The target is the bacterial ribonuclease VapC: MKLYLDTSALVKLYVEEDGSFTIREAVAGAETVATSAIAYVEARATFARRRRERRLSRSEHDHTIRELEADWEHYVALEVTSGLIRRAAELAEAHALRAYDAIHLASAKLLRERVREPILFAAWDSNLLTAAKREGLNLVRVG

The starting nanobody, numbered sequentially like the target rather than by an antibody scheme: QVQLQESGGGLVQAGGSLRLSCAASGNIGSFSQMGWYRQAPGKEREFVAAISRSGRATYADSVKGRFTISRDNAKNTVYLQMNSLKPEDTAVYYCASGFNRYWGQGTQVTVSS

Predicted structure:
Amino acid sequence: MKLYLDTSALVKLYVEEDGSFTIREAVAGAETVATSAIAYVEARATFARRRRERRLSRSEHDHTIRELEADWEHYVALEVTSGLIRRAAELAEAHALRAYDAIHLASAKLLRERVREPILFAAWDSNLLTAAKREGLNLVRVG
Amino acid sequence: QVQLQESGGGLVQAGGSLRLSCAASGNIGSFSQMGWYRQAPGKEREFVAAISRSGRATYADSVKGRFTISRDNAKNTVYLQMNSLKPEDTAVYYCASGFNRYWGQGTQVTVSS
């Protein structure tokens, strides 16, 4: 099964928190792990924020960066093209999504179109998960 | 570019123990997660255990409490200590890395009753 990770799910591989076990299991069972190219900057911003909030030590922050860098070449990172942005804008309007959530949803749909297979979608935002289900994506975990 | 080699499989009686090793070579880098999978005859491959570079372990329910995954970063090796083995643990055990991009050739574990 091919797995798409939104950034909220992706970061759980690098910082221990609620849902980390679920995502590690999903990744372990996946043929392919995909995300958007923007997930790199989103993840780095998340780690930096947690460092500023003292939820990561300096060494933990450095470690997460090194782990993400080592893994990045193994993700299928979908590019954010002008065409994808226009599809994301339609999804954002239809589902009341934040911009980056809509980009992730559009990217997951593009992945499904390219592989012509069902894909699993993982995120931790309820609005995004609802939209993904309405758009016909399978969810990693409903509860 | 990354090569994984399993070892330590064999035949063991039920209740016994085995320790599997997975040696990584090539451009092994700093993979965040390495794991063990198994495939019994006629069944789909299933997850057994995974460990992050920092040592966080995840286990399938069927092996929790009996198997321990560990990592020796100095040797670039991941281990699976299998205790209290049962006949249903009989399978080919595979090591995987790089989000399942790289796989070893597998090592056979056979548990006799």

Every structure here, and every gain, loss or tie, is computed rather than measured.

## Design 1: S32G and R53I

In the binder's CDR1, Ser32 hydrogen-bonds to target Asp71 through both backbone and side chain. In CDR2, Arg53 lies against target His63 and forms a salt bridge with Glu67.

With S32G and R53I, the design comes out ahead in the prediction and becomes the incumbent. Gly32 only grazes the target, while Ile53 rests on its Glu67 and Ala70. Binder Ser30 gains hydrogen bonds to Ala70 and His74, and Ser52 gains one to Glu67, though binder Arg56 loses target Glu16 and Phe31 eases off His74. The smaller side chains may let both loops settle differently.

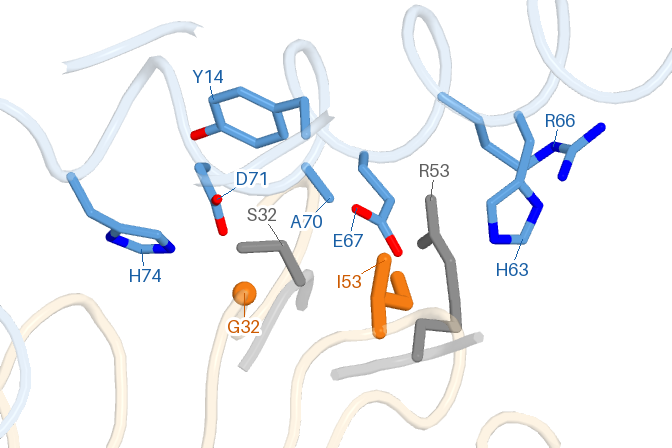
R53I and S32G near target Glu67, Ala70 and Asp71, with old side chains gray, new ones orange and target residues blue. Here and below, any dashes link polar atoms that lie close in one sampled model; the text counts only contacts that most of the models share.

## Design 2: I53F, A57T and T58V

All three edits fall in CDR2. Ile53 touches target Glu67 and Ala70, Ala57 has no steady partner, and Thr58 now hydrogen-bonds to target Arg24.

The combination is predicted to improve binding and is carried forward. Phe53 sits on Ala70, Thr57 brushes Arg24, and binder Arg56 recovers its salt bridge. Val58 lies against target Phe21 and Glu25, where a methyl plausibly suits the aromatic ring better than a hydroxyl does.

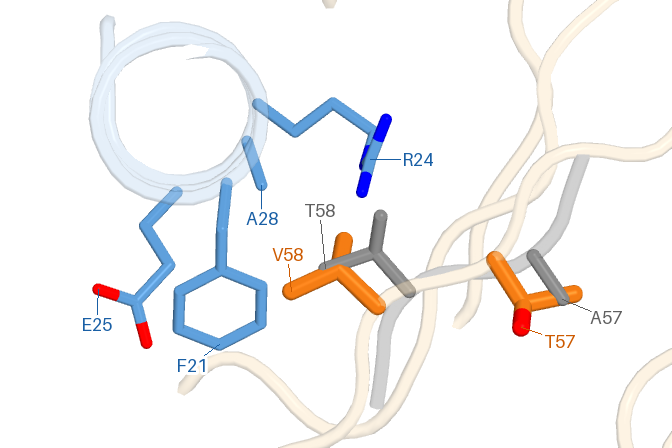
T58V and A57T beside target Phe21, Arg24 and Glu25.

## Design 3: S30Y and N100H

Binder Ser30 nestles against target Ala70 and hydrogen-bonds to it, Glu73 and His74. In CDR3, Asn100 bonds to the target backbone at Ala28 and Ala30.

This design ranks far lower, and the model cannot place it reliably. Both edits put rings where small polar groups meet backbone, so either could spoil the close approach.

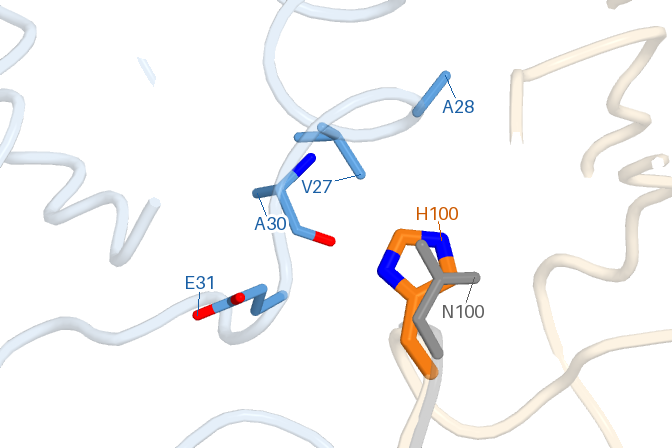
N100H near target Ala28 and Ala30.

## Design 4: G32Y and G98K

Two binder glycines gain long side chains. Gly32 skims target Ala70, Asp71 and His74, and Gly98 in CDR3 skims His74.

The pair is predicted to impair binding severely, and no trustworthy pose emerges. Faint contact need not mean spare room: either glycine may be letting its loop lie close to the target helix.

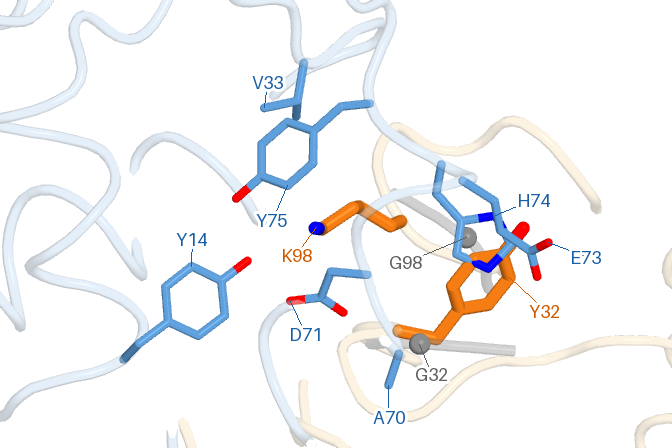
G98K and G32Y laid onto the incumbent's pose, near target Asp71 and His74.

## Design 5: A50N and G98L

Binder Ala50, in CDR2, makes marginal contact with target Ala28, as Gly98 does with His74.

By the score, the result is much inferior to the incumbent. Asn50 reaches target Arg24 and Leu98 reaches Val27, but binder Ser30 loses its hold on Ala70 and Gly29 its bond to Glu73. The added bulk seems to shift the binder, gaining contacts at CDR1's expense.

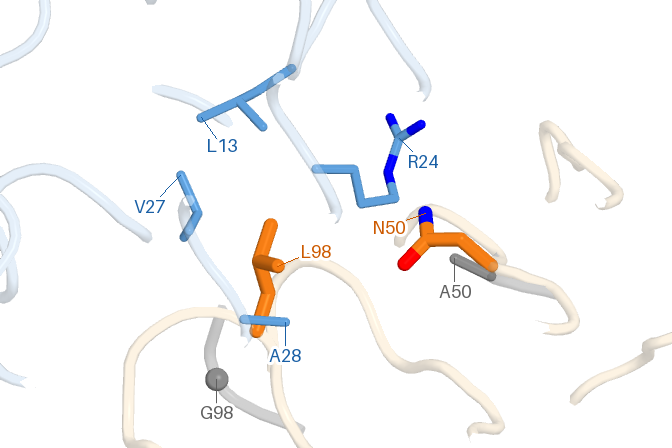
G98L and A50N near target Arg24 and Val27, with the old binder laid onto the new pose.

## Design 6: F31P and F99L

Binder Phe31 only glances off target His74. Phe99, in CDR3, is surrounded by target Val27, Val33, Asp71, His74 and Tyr75.

The design falls far behind in the prediction. Pro31 keeps the faint contact, Leu99 no longer reaches Val27, and binder Gly29 and Ser30 lose hydrogen bonds to the target. Leucine may underfill this largely hydrophobic pocket, or proline may distort CDR1.

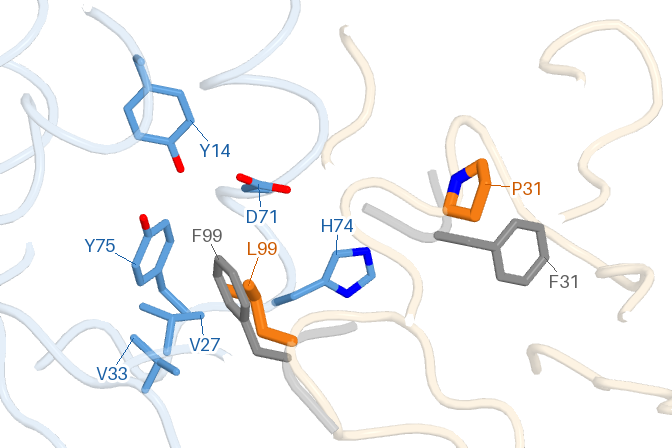
F99L and F31P with target Val27, Val33, His74 and Tyr75.

## Design 7: Q33P and F53L

Gln33, in CDR1, lightly touches target Val27, Ala28 and Asp71, while binder Phe53 rests on Ala70.

These edits are predicted to stabilize the complex, making this the new incumbent. Pro33 just brushes Asp71, Leu53 moves onto Glu67, and binder Val58 adds contact with target Arg24. Hydrogen bonds from binder Gly29 to Glu73 and Ser30 to Ala70 disappear, so those appear dispensable. The contacts do not clearly explain the gain, though proline may steady the loop.

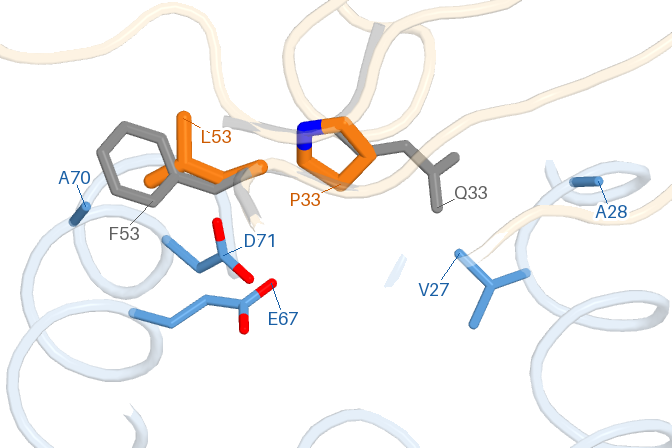
F53L and Q33P near target Glu67, Ala70 and Asp71.

## Design 8: F31L and R101V

Binder Phe31 still grazes target His74. Arg101, in CDR3, lies along that histidine and hydrogen-bonds to its backbone.

A steep drop in rank follows. Leu31 touches about as little as phenylalanine did, but Val101 has no steady contact at all. The likelier culprit is therefore R101V, which removes both reach and a side-chain hydrogen-bond donor.

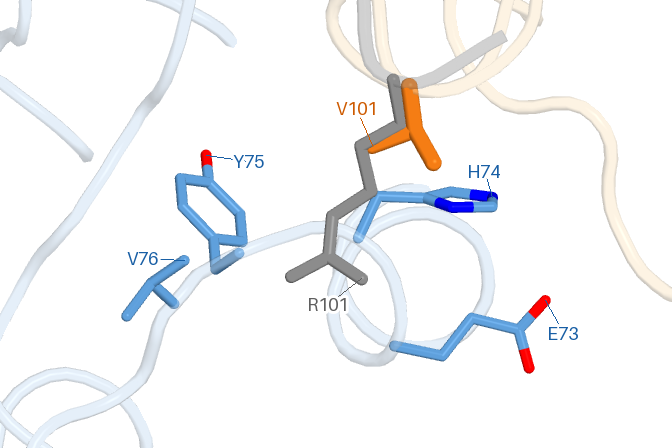
R101V beside target Glu73, His74 and Tyr75.

## Design 9: G32V and P33E

These CDR1 neighbors both sit at the edge of contact with target Asp71, and Gly32 also skims His74.

The prediction puts this design well behind, with its placement uncertain. Branched valine may crowd the target helix, and glutamate would bring a negative charge close to Asp71.

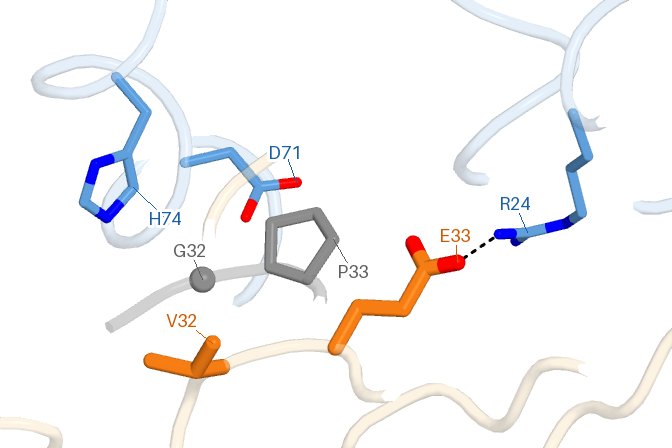
P33E and G32V near target Arg24, Asp71 and His74.

## Design 10: S30Y, V58E and R101L

Binder Ser30 touches target Ala70 and bonds through its backbone to His74. Val58 covers target Phe21, Arg24 and Glu25, and Arg101 holds His74.

The three together are predicted to destabilize the complex greatly, leaving no dependable pose. Each is suspect: tyrosine adds bulk, glutamate would face the like charge of Glu25, and leucine has no donor to replace arginine's.

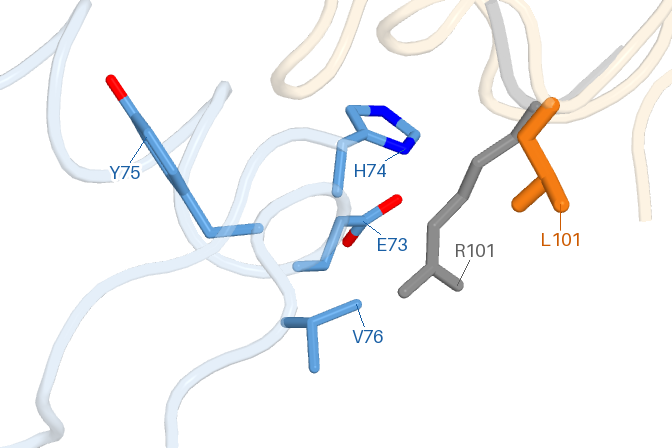
R101L laid onto the incumbent's pose, near target Glu73 and His74.

## Design 11: P33F, S54K and F99L

Binder Pro33 brushes target Asp71, Ser54 in CDR2 hydrogen-bonds to Glu67 through backbone and hydroxyl, and Phe99 fills the pocket by Val27 and Tyr75.

The design ranks much lower and cannot be positioned with confidence. Lysine complements Glu67 in charge but probably cannot reproduce serine's short-range bonding. F99L again accompanies a large loss, although the bulky Phe33 could also be responsible.

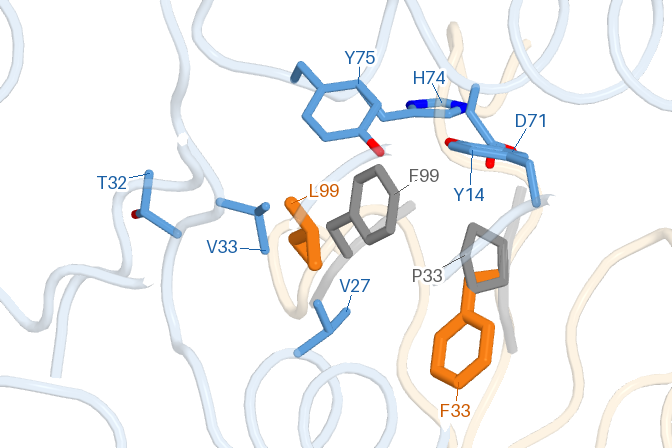
F99L and P33F laid onto the incumbent's pose, near target Val27, Asp71 and Tyr75.

## Design 12: L53R and R56Y

In CDR2, Leu53 leans on target Glu67. Arg56 forms a salt bridge with target Glu16 while sitting near the like charge of Arg24.

Predicted binding is sharply impaired, and the binding mode is unresolved. Tyrosine would relieve the repulsion but forfeit the salt bridge. Arginine at 53 was compatible with the starting pose, so any harm from it presumably depends on its new neighbors.

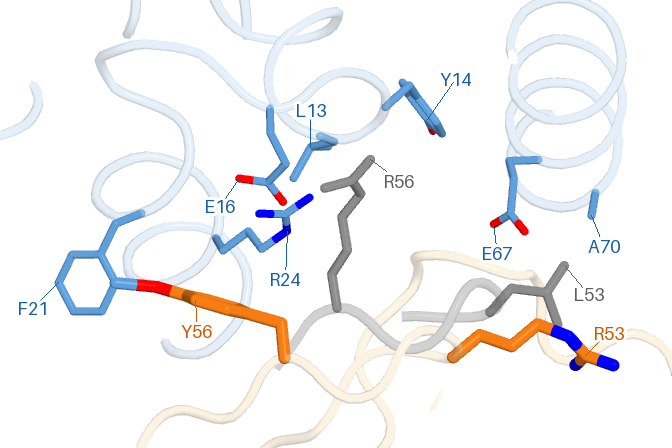
R56Y and L53R near target Glu16, Arg24 and Glu67.

## Design 13: G32M and F99Y

Binder Gly32 lies just off target Asp71 and His74, both of which also line the pocket holding Phe99.

This pair is far inferior by the score and yields no convincing pose. Methionine is another large replacement for Gly32, and tyrosine's hydroxyl may find neither room nor a partner among the target's valines.

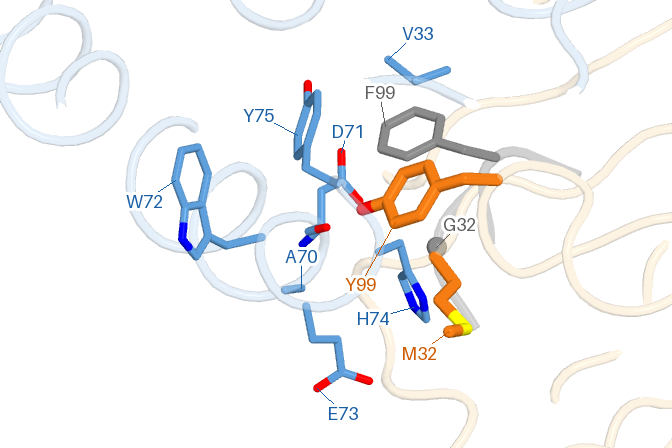
F99Y and G32M laid onto the incumbent's pose, near target Val33, Asp71 and His74.

## Design 14: T57D and Y102F

Thr57, in CDR2, hydrogen-bonds to target Arg24 through its backbone. Tyr102, in CDR3, has only a passing contact with target His74.

The design comes out about level in the prediction, and the incumbent stays. Asp57 keeps the backbone bond and Phe102 the light touch, suggesting that neither side chain contributes much.

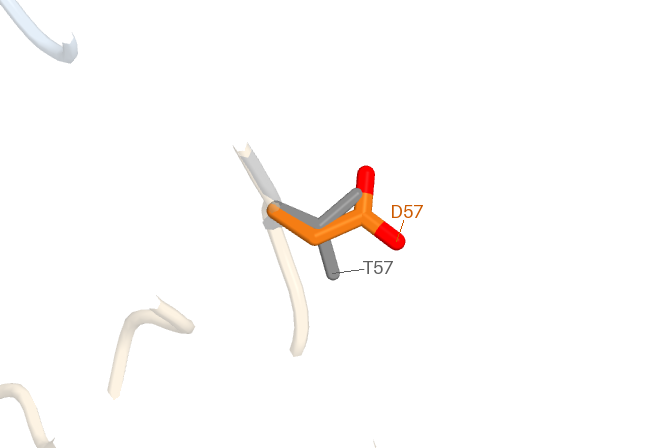
T57D, with no target residue close enough to be drawn.

## Design 15: L53F, G98D and F99I

Binder Leu53 contacts target Glu67, Gly98 grazes His74, and Phe99 occupies its pocket alongside.

The edits are predicted to destabilize the complex substantially, and the model settles on no reliable arrangement. Phe53 served in an earlier incumbent, so suspicion falls on CDR3, where aspartate adds charge at a seemingly tight spot and isoleucine lacks the ring's breadth.

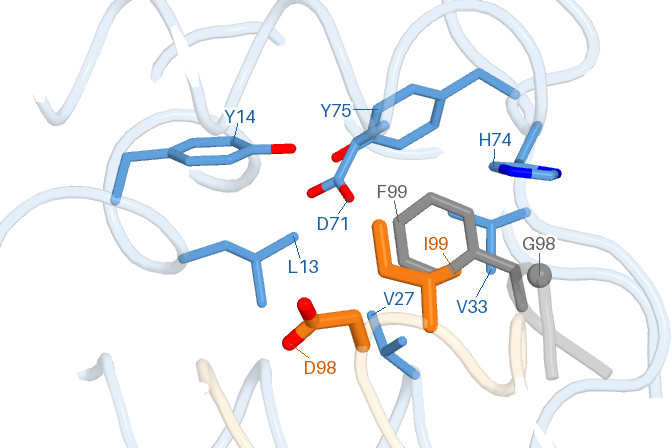
F99I and G98D near target Val27, Asp71, His74 and Tyr75.

## Design 16: S30F, R56K and G98T

Binder Ser30 meets target Ala70 and His74, Arg56 pairs with Glu16, and Gly98 skims His74.

The result ranks far below the incumbent, with no credible pose. Lysine preserves the charge at 56, so added bulk at 30 or 98 is the more natural explanation, though arginine's geometry may matter too.

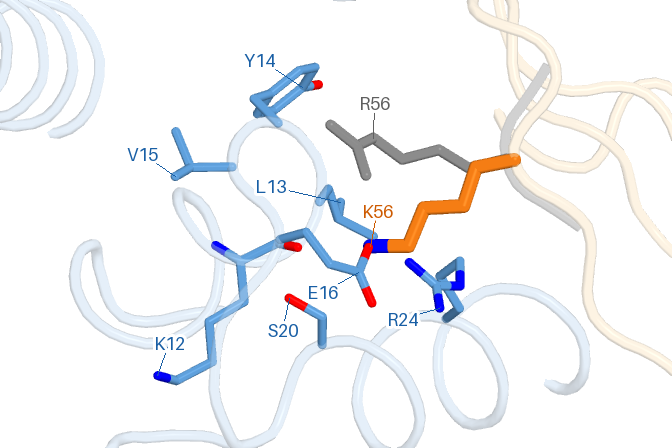
R56K laid onto the incumbent's pose, near target Glu16 and Arg24.

## Design 17: G32S, P33Q and V58T

These edits restore starting residues. Binder Gly32 and Pro33 make only slight contact around target Asp71, while Val58 covers Phe21, Arg24 and Glu25.

The reversion comes out far behind in the prediction. Ser32 regains a hydrogen bond to Asp71, Thr58 bonds to Arg24 but leaves Glu25, and Gln33 brushes Val27 and Asp71. Meanwhile binder Ser30 loses Ala70 and His74. This mirrors design 1 and suggests that serine at 32 holds CDR1 away from a better fit, though all three edits may contribute.

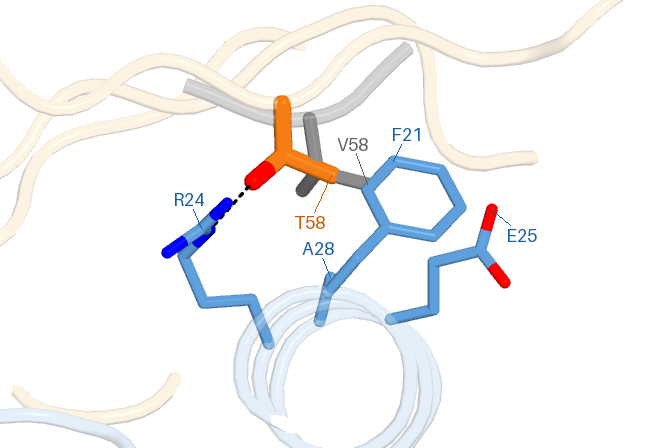
V58T beside target Phe21, Arg24 and Glu25.

## What the target wants

Design 7 is the best overall, carrying S32G, Q33P, R53L, A57T and T58V. It ranks far higher than the start, and its predicted interface is moderately confident.

Its sequence: QVQLQESGGGLVQAGGSLRLSCAASGNIGSFGPMGWYRQAPGKEREFVAAISLSGRTVYADSVKGRFTISRDNAKNTVYLQMNSLKPEDTAVYYCASGFNRYWGQGTQVTVSS

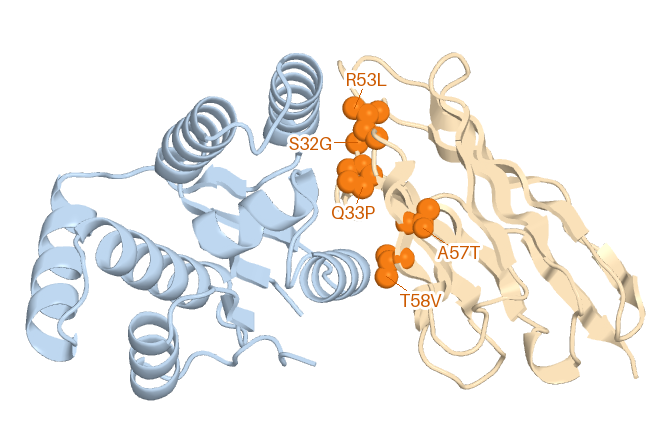
The final complex, with the target pale blue, the binder pale orange and side chains that differ from the start as orange spheres.

Edits always came in groups, so single-position preferences are inferences. In CDR3, the predictions favor phenylalanine at 99 for the pocket formed by target Val27, Val33, Asp71, His74 and Tyr75. Flanking it, binder Asn100 bonds to the backbone of target Ala28 and Ala30, and Arg101 to that of His74. Framework Tyr37 and Phe47, never edited, also meet Ala28.

In CDR2, they favor a hydrophobic residue at 53 and serine at 54 against target Glu67, arginine at 56 for Glu16, and valine at 58 over Phe21. Binder positions 57 and 102 look more permissive.

Near target Ala70 to His74, they favor a compact binder surface: Ser30, Gly32, Pro33 and Gly98. The changes to avoid are enlarging these residues, replacing Phe99 even conservatively, and making position 101 aliphatic, since every design that did so is predicted to bind far worse.